The target is a (2Fe-2S) ferredoxin domain-containing protein from a Pyrinomonadaceae bacterium.

Target sequence: MSRMKKLAAHVLVCTHKTCQEQGAKKSLKELKRALKECVPEGELVLISKVKCLDQCGRGPVVAVYPAGVWYGKVDEVGARAIVKEHLCAGRVARELKILRELKTNEGA

Starting antibody Fv, with its heavy (HC) and light (LC) chains each numbered sequentially: VH: QVQLVQSGAEVKKPGASVKVSCKASGYTFTGYLINWVRQAPGQGLEWIGWISFYNGRTKYNEKFKGRVTMTRDTSISTAYMELSRLRSDDTAVYYCATDDPYTSSYLAYWGQGTLVTVSS VL: DIQMTQSPSSLSASVGDRVTITCKASQNVKGYVAWFQQKPGKAPKALIYSASKLQSGVPSRFSGSGSGTDFTLTISSLQPEDFATYYCQQDYTFRLTFGQGTKLEIK

Modelled complex:
């Protein structure tokens, strides 16, 4: 319960074979490293490794919730940018390849 | 182009506090991370910390933790750095600098600097 | 914290010379190194980010290279306006640290 109260973001990282061949392992390692540097102790950013996000050829794919932003071609530099800009500073990393930006539920 | 304009020079006594402002202007909502860097006379650059304009999150250099507070007022596009319990070795030019949101450049744009003199 | 050590601490050179300034990180910072130019009484100016990428508006005579722990800034043909102090800086950890600076003077 207390950990869920801290949950600020949920990050999905595709680790399917195709994304791994595109460097998802290095990108995941950088995501974890960079998060330790800037996420405050009172917040939790949960990373879930998922098998496939159905975006073959556009990987590595990283999706961030609740914002609903899906990033493609996320190499180590992109992973760091997602952490610095989106997860820590609070702005969508607009310089990256954005596969989709889902609309939020207004009033929900 | 982002422009950073800082408050004017200040003279303080030891034990006092100083609050330096950094007003960002330009095309977009200003600087997503505002870094504060100081430079003592004849010395190099020393990082103090950063604040996110977007959510107010901060990261401080441990050397200054407990004496530094960074805040921002998004309605006037202004970040603040307050340093308390001043000592003579806090005499320095204090700069704000911001990242470029479209590159990996952390300190892409710099303010003109604010001289803070701490005299006994 | 990650220490950044520059060499040389000062350097004399003539207009037209090729100059190289080096920076060593105490730990692997991958490619997360920037270079700055500072003239007396002025704020630093960004030159290079991500070890080798030119900041917008910076002349192409400036170049950066390196990865890991060893980095260089090169000025291929010095101009009169290049006489300044140069700093390297790492942002790998989001806790930024600077080299101590290299003063480049006219011979």
């Amino acid at each position: 319960m207390s950990r869920m109260k801290k949950l600020a973001a949920h990050v999905l990282v595709c680790t399917h074979k195709t994304c791994q061949e595109q460097g998802a392992k290095k990108s995941l390692k950088e995501l974890k490293r960079a998060l330790k540097e800037c996420v405050p102790e009172g917040e939790l950013v949960l990373i879930s490794k998922v098998k496939c996000l159905d975006q073959c050829g556009r990987g590595p794919v990283v999706a961030v919730y609740p914002a609903g932003v899906w990033y493609g071609k996320v190499d180590e530099v992109g992973a760091r940018a997602i952490v610095k800009e989106h997860l820590c500073a609070g702005r969508v990393a607009r310089e990256l390849k954005i596969l989709r930006e889902l609309k939020t539920n207004e009033g929900a | 182009q982002v422009q950073l304009v800082q408050s004017g020079a200040e003279v303080k006594k030891p034990g006092a506090s100083v609050k330096v402002s950094c007003k960002a202007s330009g095309y977009t909502f200003t600087g997503y991370l505002i870094n504060w860097v100081r430079q003592a006379p004849g010395q190099g650059l020393e990082w103090i910390g950063w604040i996110s304009f977007y959510n107010g999150r901060t990261k401080y250099n441990e050397k200054f933790k407990g004496r530094v507070t960074m805040t921002r007022d998004t309605s006037i596009s202004t970040a603040y750095m307050e340093l308390s319990r001043l000592r003579s070795d806090d005499t320095a030019v204090y700069y704000c600098a911001t990242d470029d949101p479209y590159t990996s450049s952390y300190l892409a744009y710099w303010g003109q600097g604010t001289l803070v003199t701490v005299s006994s | 914290d990650i220490q950044m050590t520059q060499s040389p601490s000062s350097l004399s050179a003539s207009v037209g010379d090729r100059v190289t300034i080096t920076c060593k990180a105490s730990q692997n910072v991958k490619g997360y190194v920037a270079w700055f130019q500072q003239k007396p009484g002025k704020a630093p100016k960004a030159l290079i980010y991500s070890a080798s990428k030119l900041q917008s508006g910076v002349p192409s005579r400036f170049s950066g290279s390196g990865s890991g722990t060893d980095f260089t800034l090169t000025i291929s043909s010095l101009q009169p306006e290049d006489f300044a102090t140069y700093y390297c800086q790492q942002d790998y950890t989001f806790r930024l640290t600077f080299g101590q600076g290299t003063k480049l003077e006219i011979k």

Every structure and effect described here comes from computational prediction rather than measurement.

We begin with HC Tyr54→Phe in CDR-H2: predicted binding stays about where it was. Either ring rests against target Ala89 and Gly90, so the tyrosine hydroxyl appears to add little to this contact. The starting design remains our baseline, the best design so far, on which each new variant is built.

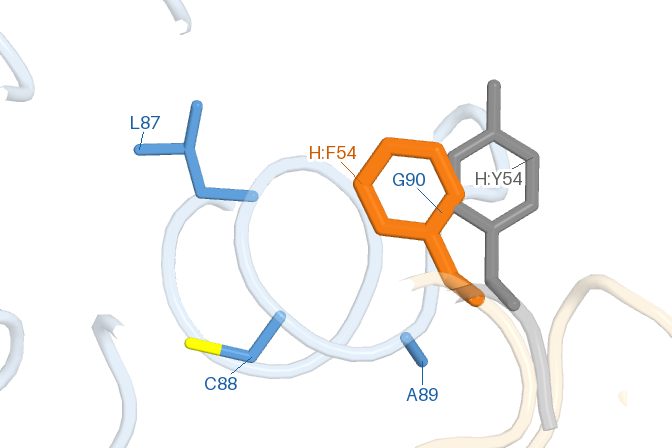
HC Tyr54→Phe, with the old side chain in gray overlaid on the new pose, the new one in orange, and target Leu87, Cys88, Ala89 and Gly90 in blue. Here and below, any dashes link polar atoms that lie close in one sampled model; some don't hold up in repeat predictions, and the text doesn't count them.

Modelled binding after HC Asn55→Gly, also in CDR-H2, is much the same. The asparagine only grazes target Cys88, and glycine makes no lasting contact, so there seems to be little to lose. Elsewhere, HC Tyr102 meets target Arg94 while HC Leu33 leaves target Ala89. We keep the asparagine.

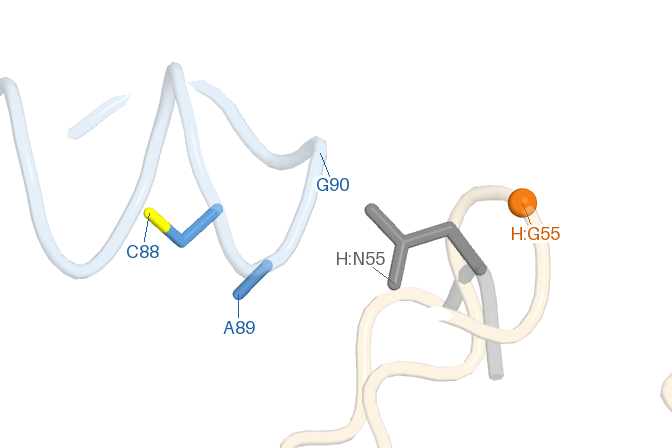
HC Asn55→Gly beside target Cys88, Ala89 and Gly90.

Introduced into the baseline, HC Ser105→Lys in CDR-H3 boosts predicted binding. The serine brushes target Lys84, yet the lysine has no steady partner at all. The gains lie elsewhere: HC Ser104 hydrogen-bonds to target Glu85 and Glu95, and LC Asp91 forms a salt bridge with target Lys84, which loses its packing against HC Tyr106. The benefit is therefore probably indirect, arising from how other residues settle. This variant becomes the baseline.

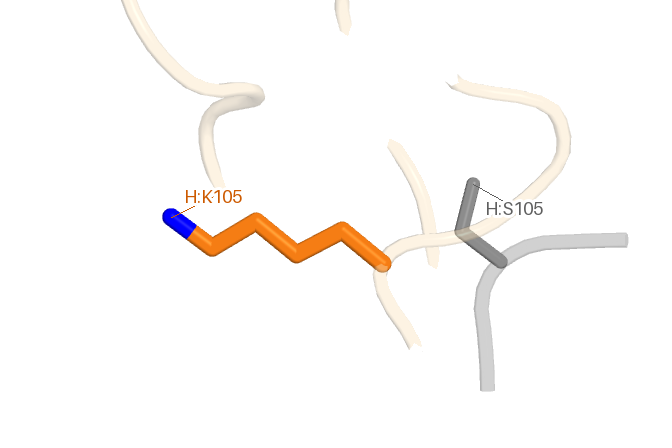
HC Ser105→Lys, with the old binder overlaid on the new pose and no target residue near enough to draw.

According to the prediction, the LC Arg95→Thr variant binds about as well as the baseline. Neither side chain at this CDR-L3 position holds on to the target. A salt bridge appears between HC Lys59 and target Glu37 without evident benefit, and the swap is set aside.

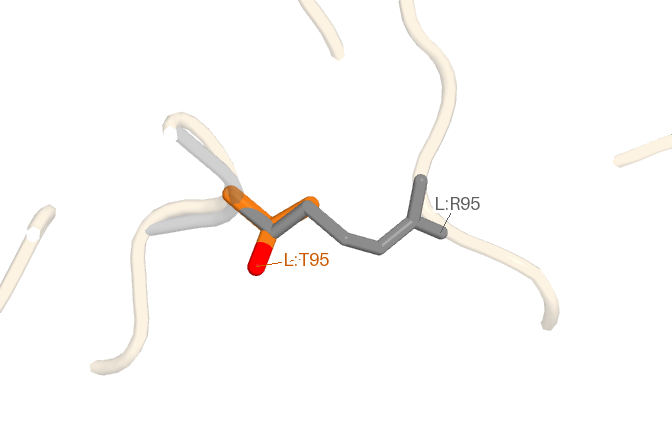
LC Arg95→Thr, with no target residue close enough to show.

Carrying HC Leu33→Arg in CDR-H1, the binder is expected to bind far more weakly than the baseline. Leucine lies against target Lys84 and Ala89. Arginine keeps the first contact and adds a hydrogen bond to that lysine's backbone, but gives up the second. Target Arg91 also loses its bonds to HC Gly31 and HC Asp99, and the backbone of target Cys88 loses its bond to HC Ser52. A long, positive side chain beside a target lysine plausibly unsettles the surrounding network. Leucine stays.

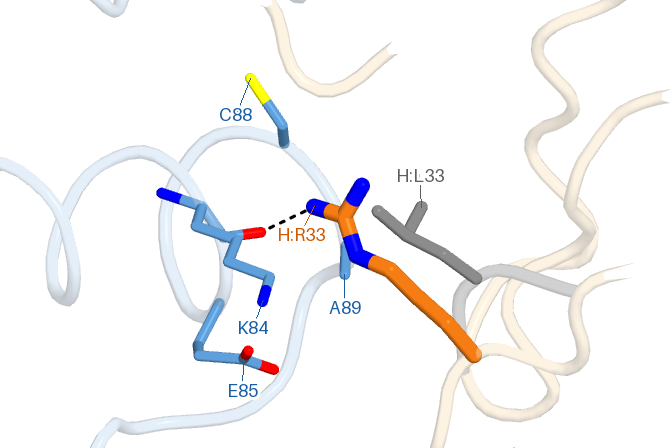
HC Leu33→Arg among target Lys84, Glu85, Cys88 and Ala89.

Next is LC Tyr32→Asp in CDR-L1: computed binding drops sharply. Tyrosine leans on target Arg80, and aspartate replaces that contact with a salt bridge. However, LC Asp91 loses both its salt bridge and its backbone hydrogen bond to the same arginine. LC Phe94 loses touch with it too, although LC Tyr92 gains contact. The new carboxylate may be competing for an arginine that already has a partner, so a new salt bridge has to be weighed against what it displaces. We retain the tyrosine.

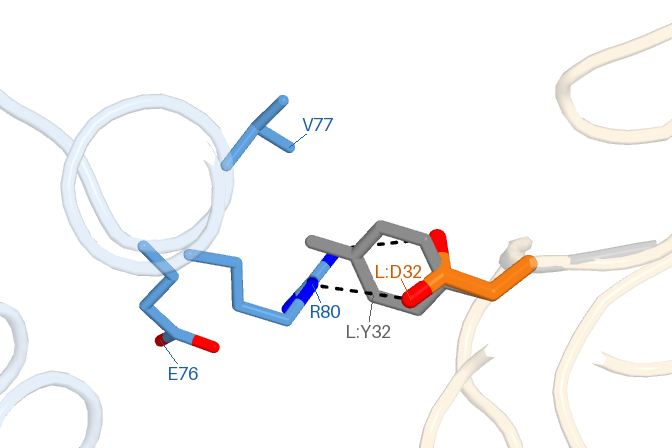
LC Tyr32→Asp near target Glu76, Val77 and Arg80.

Predicted binding after HC Arg57→Trp in CDR-H2 is stronger. Arginine lies against target Pro40 and Glu43, forms a salt bridge with the latter, and hydrogen-bonds to the backbone of target Leu87. Tryptophan gives up those polar bonds and spreads across target Ala8, Val39, Pro40, Glu43 and Cys88. This patch is largely nonpolar, and covering it with a broad indole ring probably repays the lost charge pair. The swap joins HC Lys105 in the baseline.

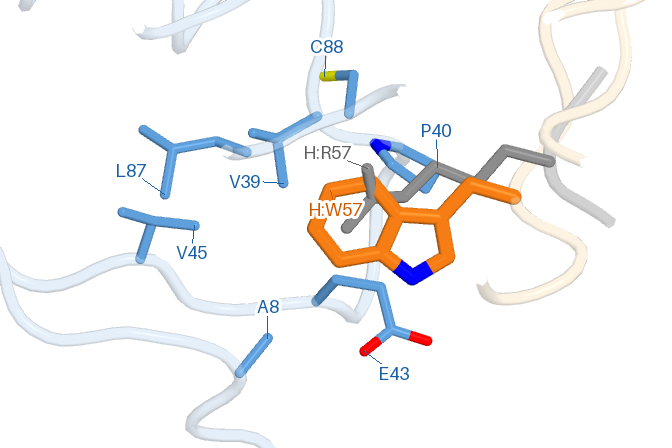
HC Arg57→Trp with target Ala8, Val39, Pro40, Glu43, Val45, Leu87 and Cys88.

Placed in this baseline, HC Thr30→Arg in CDR-H1 hardly alters modelled binding. Both residues only skim target Ala89, so the added charge finds no partner. A salt bridge forms elsewhere, between LC Arg95 and target Glu37, but brings no clear advantage. Threonine is kept.

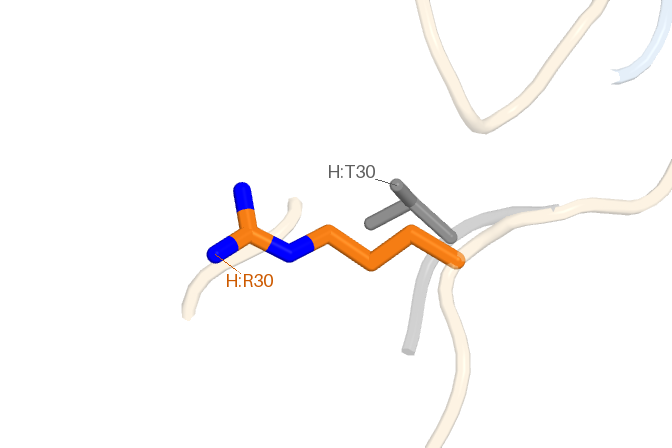
HC Thr30→Arg, with no target residue within drawing range.

The prediction has the LC Phe94→Val variant binding worse than the baseline. From CDR-L3, phenylalanine reaches target Ala34, Glu37 and Cys38 in one helical stretch and target Arg80 and Lys84 in another. Valine contacts only target Glu37, adding a hydrogen bond through its own backbone. It seems too short to span the two stretches, and the ring remains in the baseline.

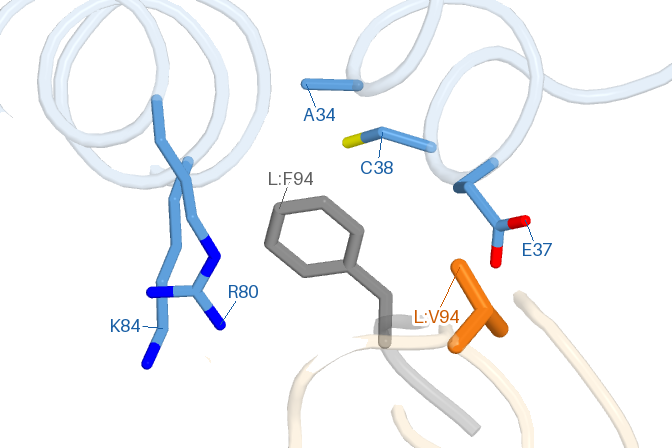
LC Phe94→Val with target Ala34, Glu37, Cys38, Arg80 and Lys84.

With HC Ser52→Lys in CDR-H2, the computed interaction is much weaker than the baseline's. Serine hydrogen-bonds to the backbone of target Cys88. Lysine bonds to the backbone of target Leu87 instead and presses against target Cys88, which HC Trp57 no longer reaches. The likely trouble is crowding at a site suited to a small residue. Gains elsewhere, including a salt bridge from LC Lys30 to target Glu30, do not compensate, and serine stays.

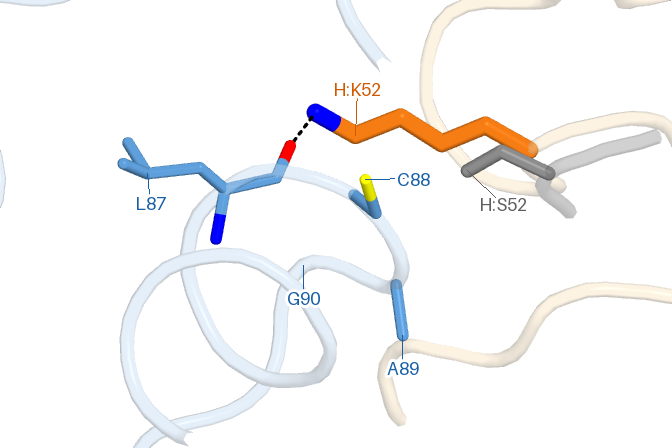
HC Ser52→Lys beside target Leu87, Cys88, Ala89 and Gly90.

Consider LC Thr93→Arg in CDR-L3: expected binding holds roughly steady. Threonine has only glancing contact with target Arg33 and Glu37, whereas arginine lies along that glutamate and forms a salt bridge with it. Charged groups must shed some water to pair, which may cancel the gain here. The baseline is unchanged.

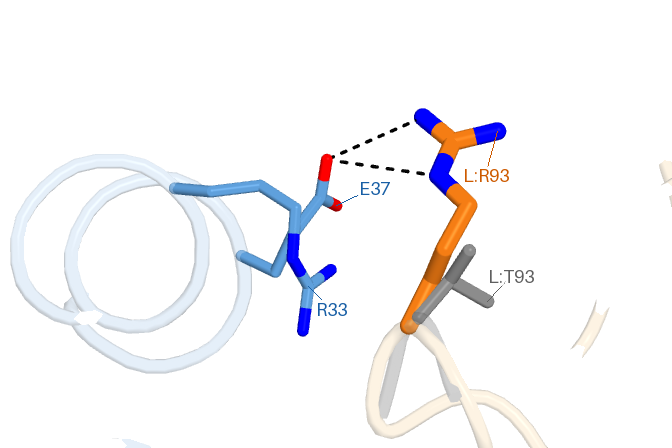
LC Thr93→Arg near target Arg33 and Glu37.

Binding after HC Tyr32→Glu in CDR-H1 is predicted to be about the same. This position hydrogen-bonds to target Ala89 from backbone to backbone, and the bond survives the swap. That probably explains why such a different side chain is tolerated. We continue with tyrosine.

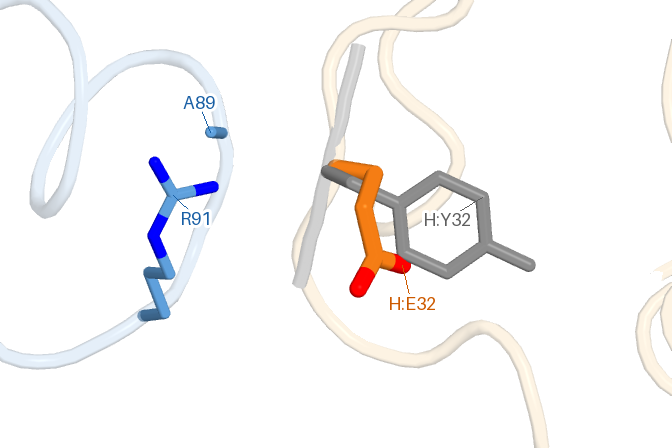
HC Tyr32→Glu with target Ala89 and Arg91.

Made in the baseline, the CDR-H1 swap HC Leu33→Ile leaves computed binding essentially level. Isoleucine preserves leucine's contact with target Ala89 and also touches target Cys88. Set beside the arginine variant, this suggests that the site accepts different shapes of a medium-sized nonpolar side chain more readily than a long, charged one. Leucine is retained.

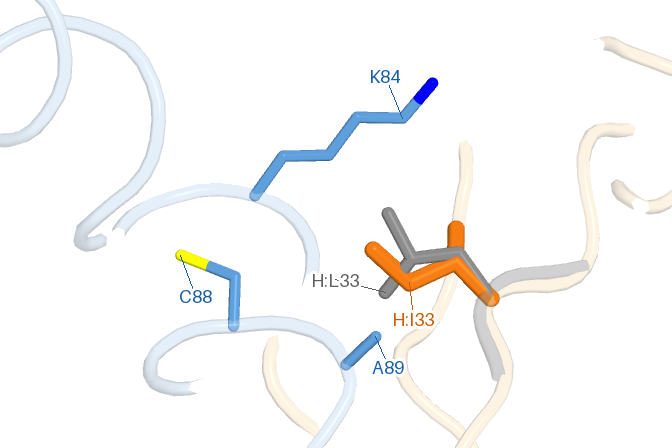
HC Leu33→Ile next to target Lys84, Cys88 and Ala89.

As modelled, the LC Tyr92→Glu variant in CDR-L3 binds much like the baseline. Tyrosine rests against target Arg33 and hydrogen-bonds to it through both side chain and backbone. Glutamate forms a salt bridge with that arginine, while its backbone bonds to target Arg80. Meanwhile, LC Lys30 switches from target Glu76 to Glu30 and approaches the like charge of target Arg33. These exchanges appear to balance, and the swap is not carried forward.

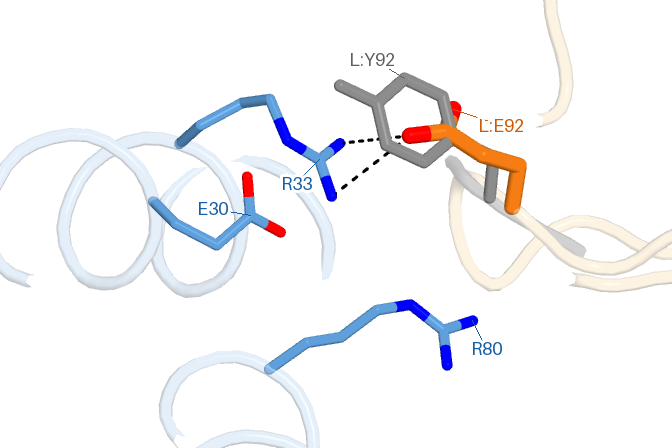
LC Tyr92→Glu with target Glu30, Arg33 and Arg80.

Bearing HC Tyr106→Trp in CDR-H3, the binder roughly matches the baseline in predicted affinity. The larger ring settles against target Lys84, which tyrosine scarcely reaches, and HC Asp99 and HC Lys105 also gain contacts with that lysine. Against this, LC Asp91 loses its salt bridge to it, and HC Tyr32 loses its backbone bond to target Ala89. The contacts seem to be redistributed without net gain, so tyrosine stays.

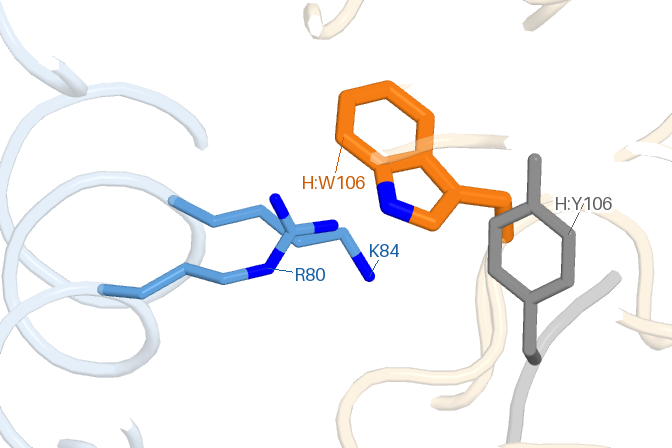
HC Tyr106→Trp beside target Arg80 and Lys84.

Now take LC Tyr32→Asn in CDR-L1: modelled binding barely moves. Like tyrosine, asparagine sits against target Arg80, and it adds a hydrogen bond without displacing LC Asp91. The ring thus appears dispensable. Since asparagine and aspartate are similar in size, the earlier sharp loss is best attributed to the negative charge. The baseline keeps its tyrosine.

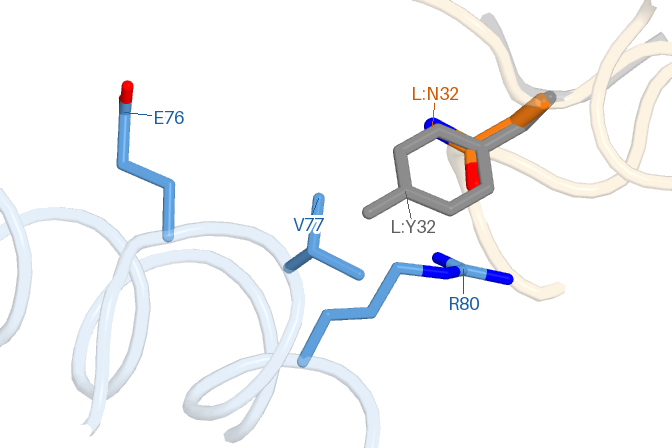
LC Tyr32→Asn near target Glu76, Val77 and Arg80.

Expected binding after LC Thr93→Gly in CDR-L3 is practically unchanged. Glycine, like threonine, only brushes target Arg33 and Glu37, and new hydrogen bonds elsewhere, such as HC Ser104 to target Arg91, make no clear difference. With both arginine and glycine tolerated, this side chain seems to matter little. Threonine remains.

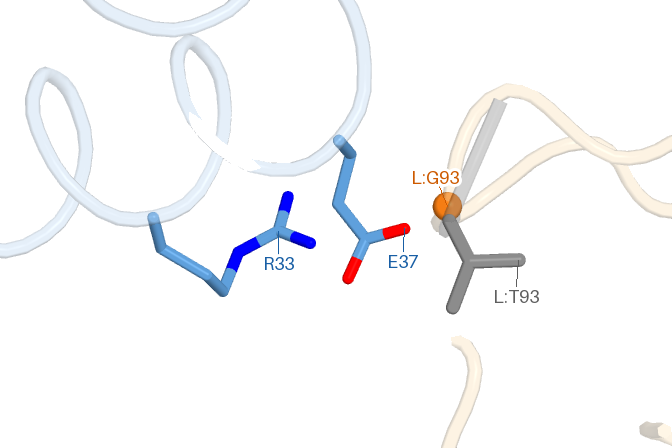
LC Thr93→Gly with target Arg33 and Glu37.

The best design overall combines HC Ser105→Lys with HC Arg57→Trp, and it is predicted to bind far better than the starting antibody.

Final sequence: VH: QVQLVQSGAEVKKPGASVKVSCKASGYTFTGYLINWVRQAPGQGLEWIGWISFYNGWTKYNEKFKGRVTMTRDTSISTAYMELSRLRSDDTAVYYCATDDPYTSKYLAYWGQGTLVTVSS VL: DIQMTQSPSSLSASVGDRVTITCKASQNVKGYVAWFQQKPGKAPKALIYSASKLQSGVPSRFSGSGSGTDFTLTISSLQPEDFATYYCQQDYTFRLTFGQGTKLEIK

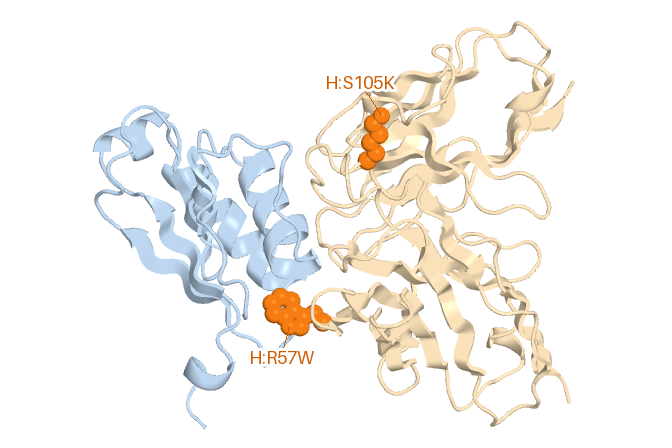
The whole final complex, with the target in pale blue, the binder in pale orange, and the changed side chains HC Trp57 and HC Lys105 as orange spheres.

Against this target, the predictions favor large aromatic side chains at two places. HC Trp57 covers the mostly nonpolar patch around target Val39 and Pro40, and LC Phe94 spans the helical surface from target Ala34 to Lys84. Near target Cys88 and Ala89, they favor a small hydrogen-bonding residue at HC position 52 and leucine or isoleucine at HC position 33, with either tyrosine or phenylalanine serving at HC position 54. Lysine is preferred to serine at HC position 105, apparently for its effect on other residues.

The favored design also gives the target's basic residues suitable partners. HC Asp99 pairs with target Lys84 and Arg91, and LC Asp91 with target Arg80 and Lys84, although no swap tests either aspartate directly. Target Arg33 accepts tyrosine or glutamate at LC position 92, while LC position 32 is best left neutral, as tyrosine or asparagine.

The predictions argue against long, positive side chains at HC positions 33 and 52, a negative charge at LC position 32, and shrinking LC Phe94. Each of those swaps creates a new polar bond, but at the expense of contacts already in place.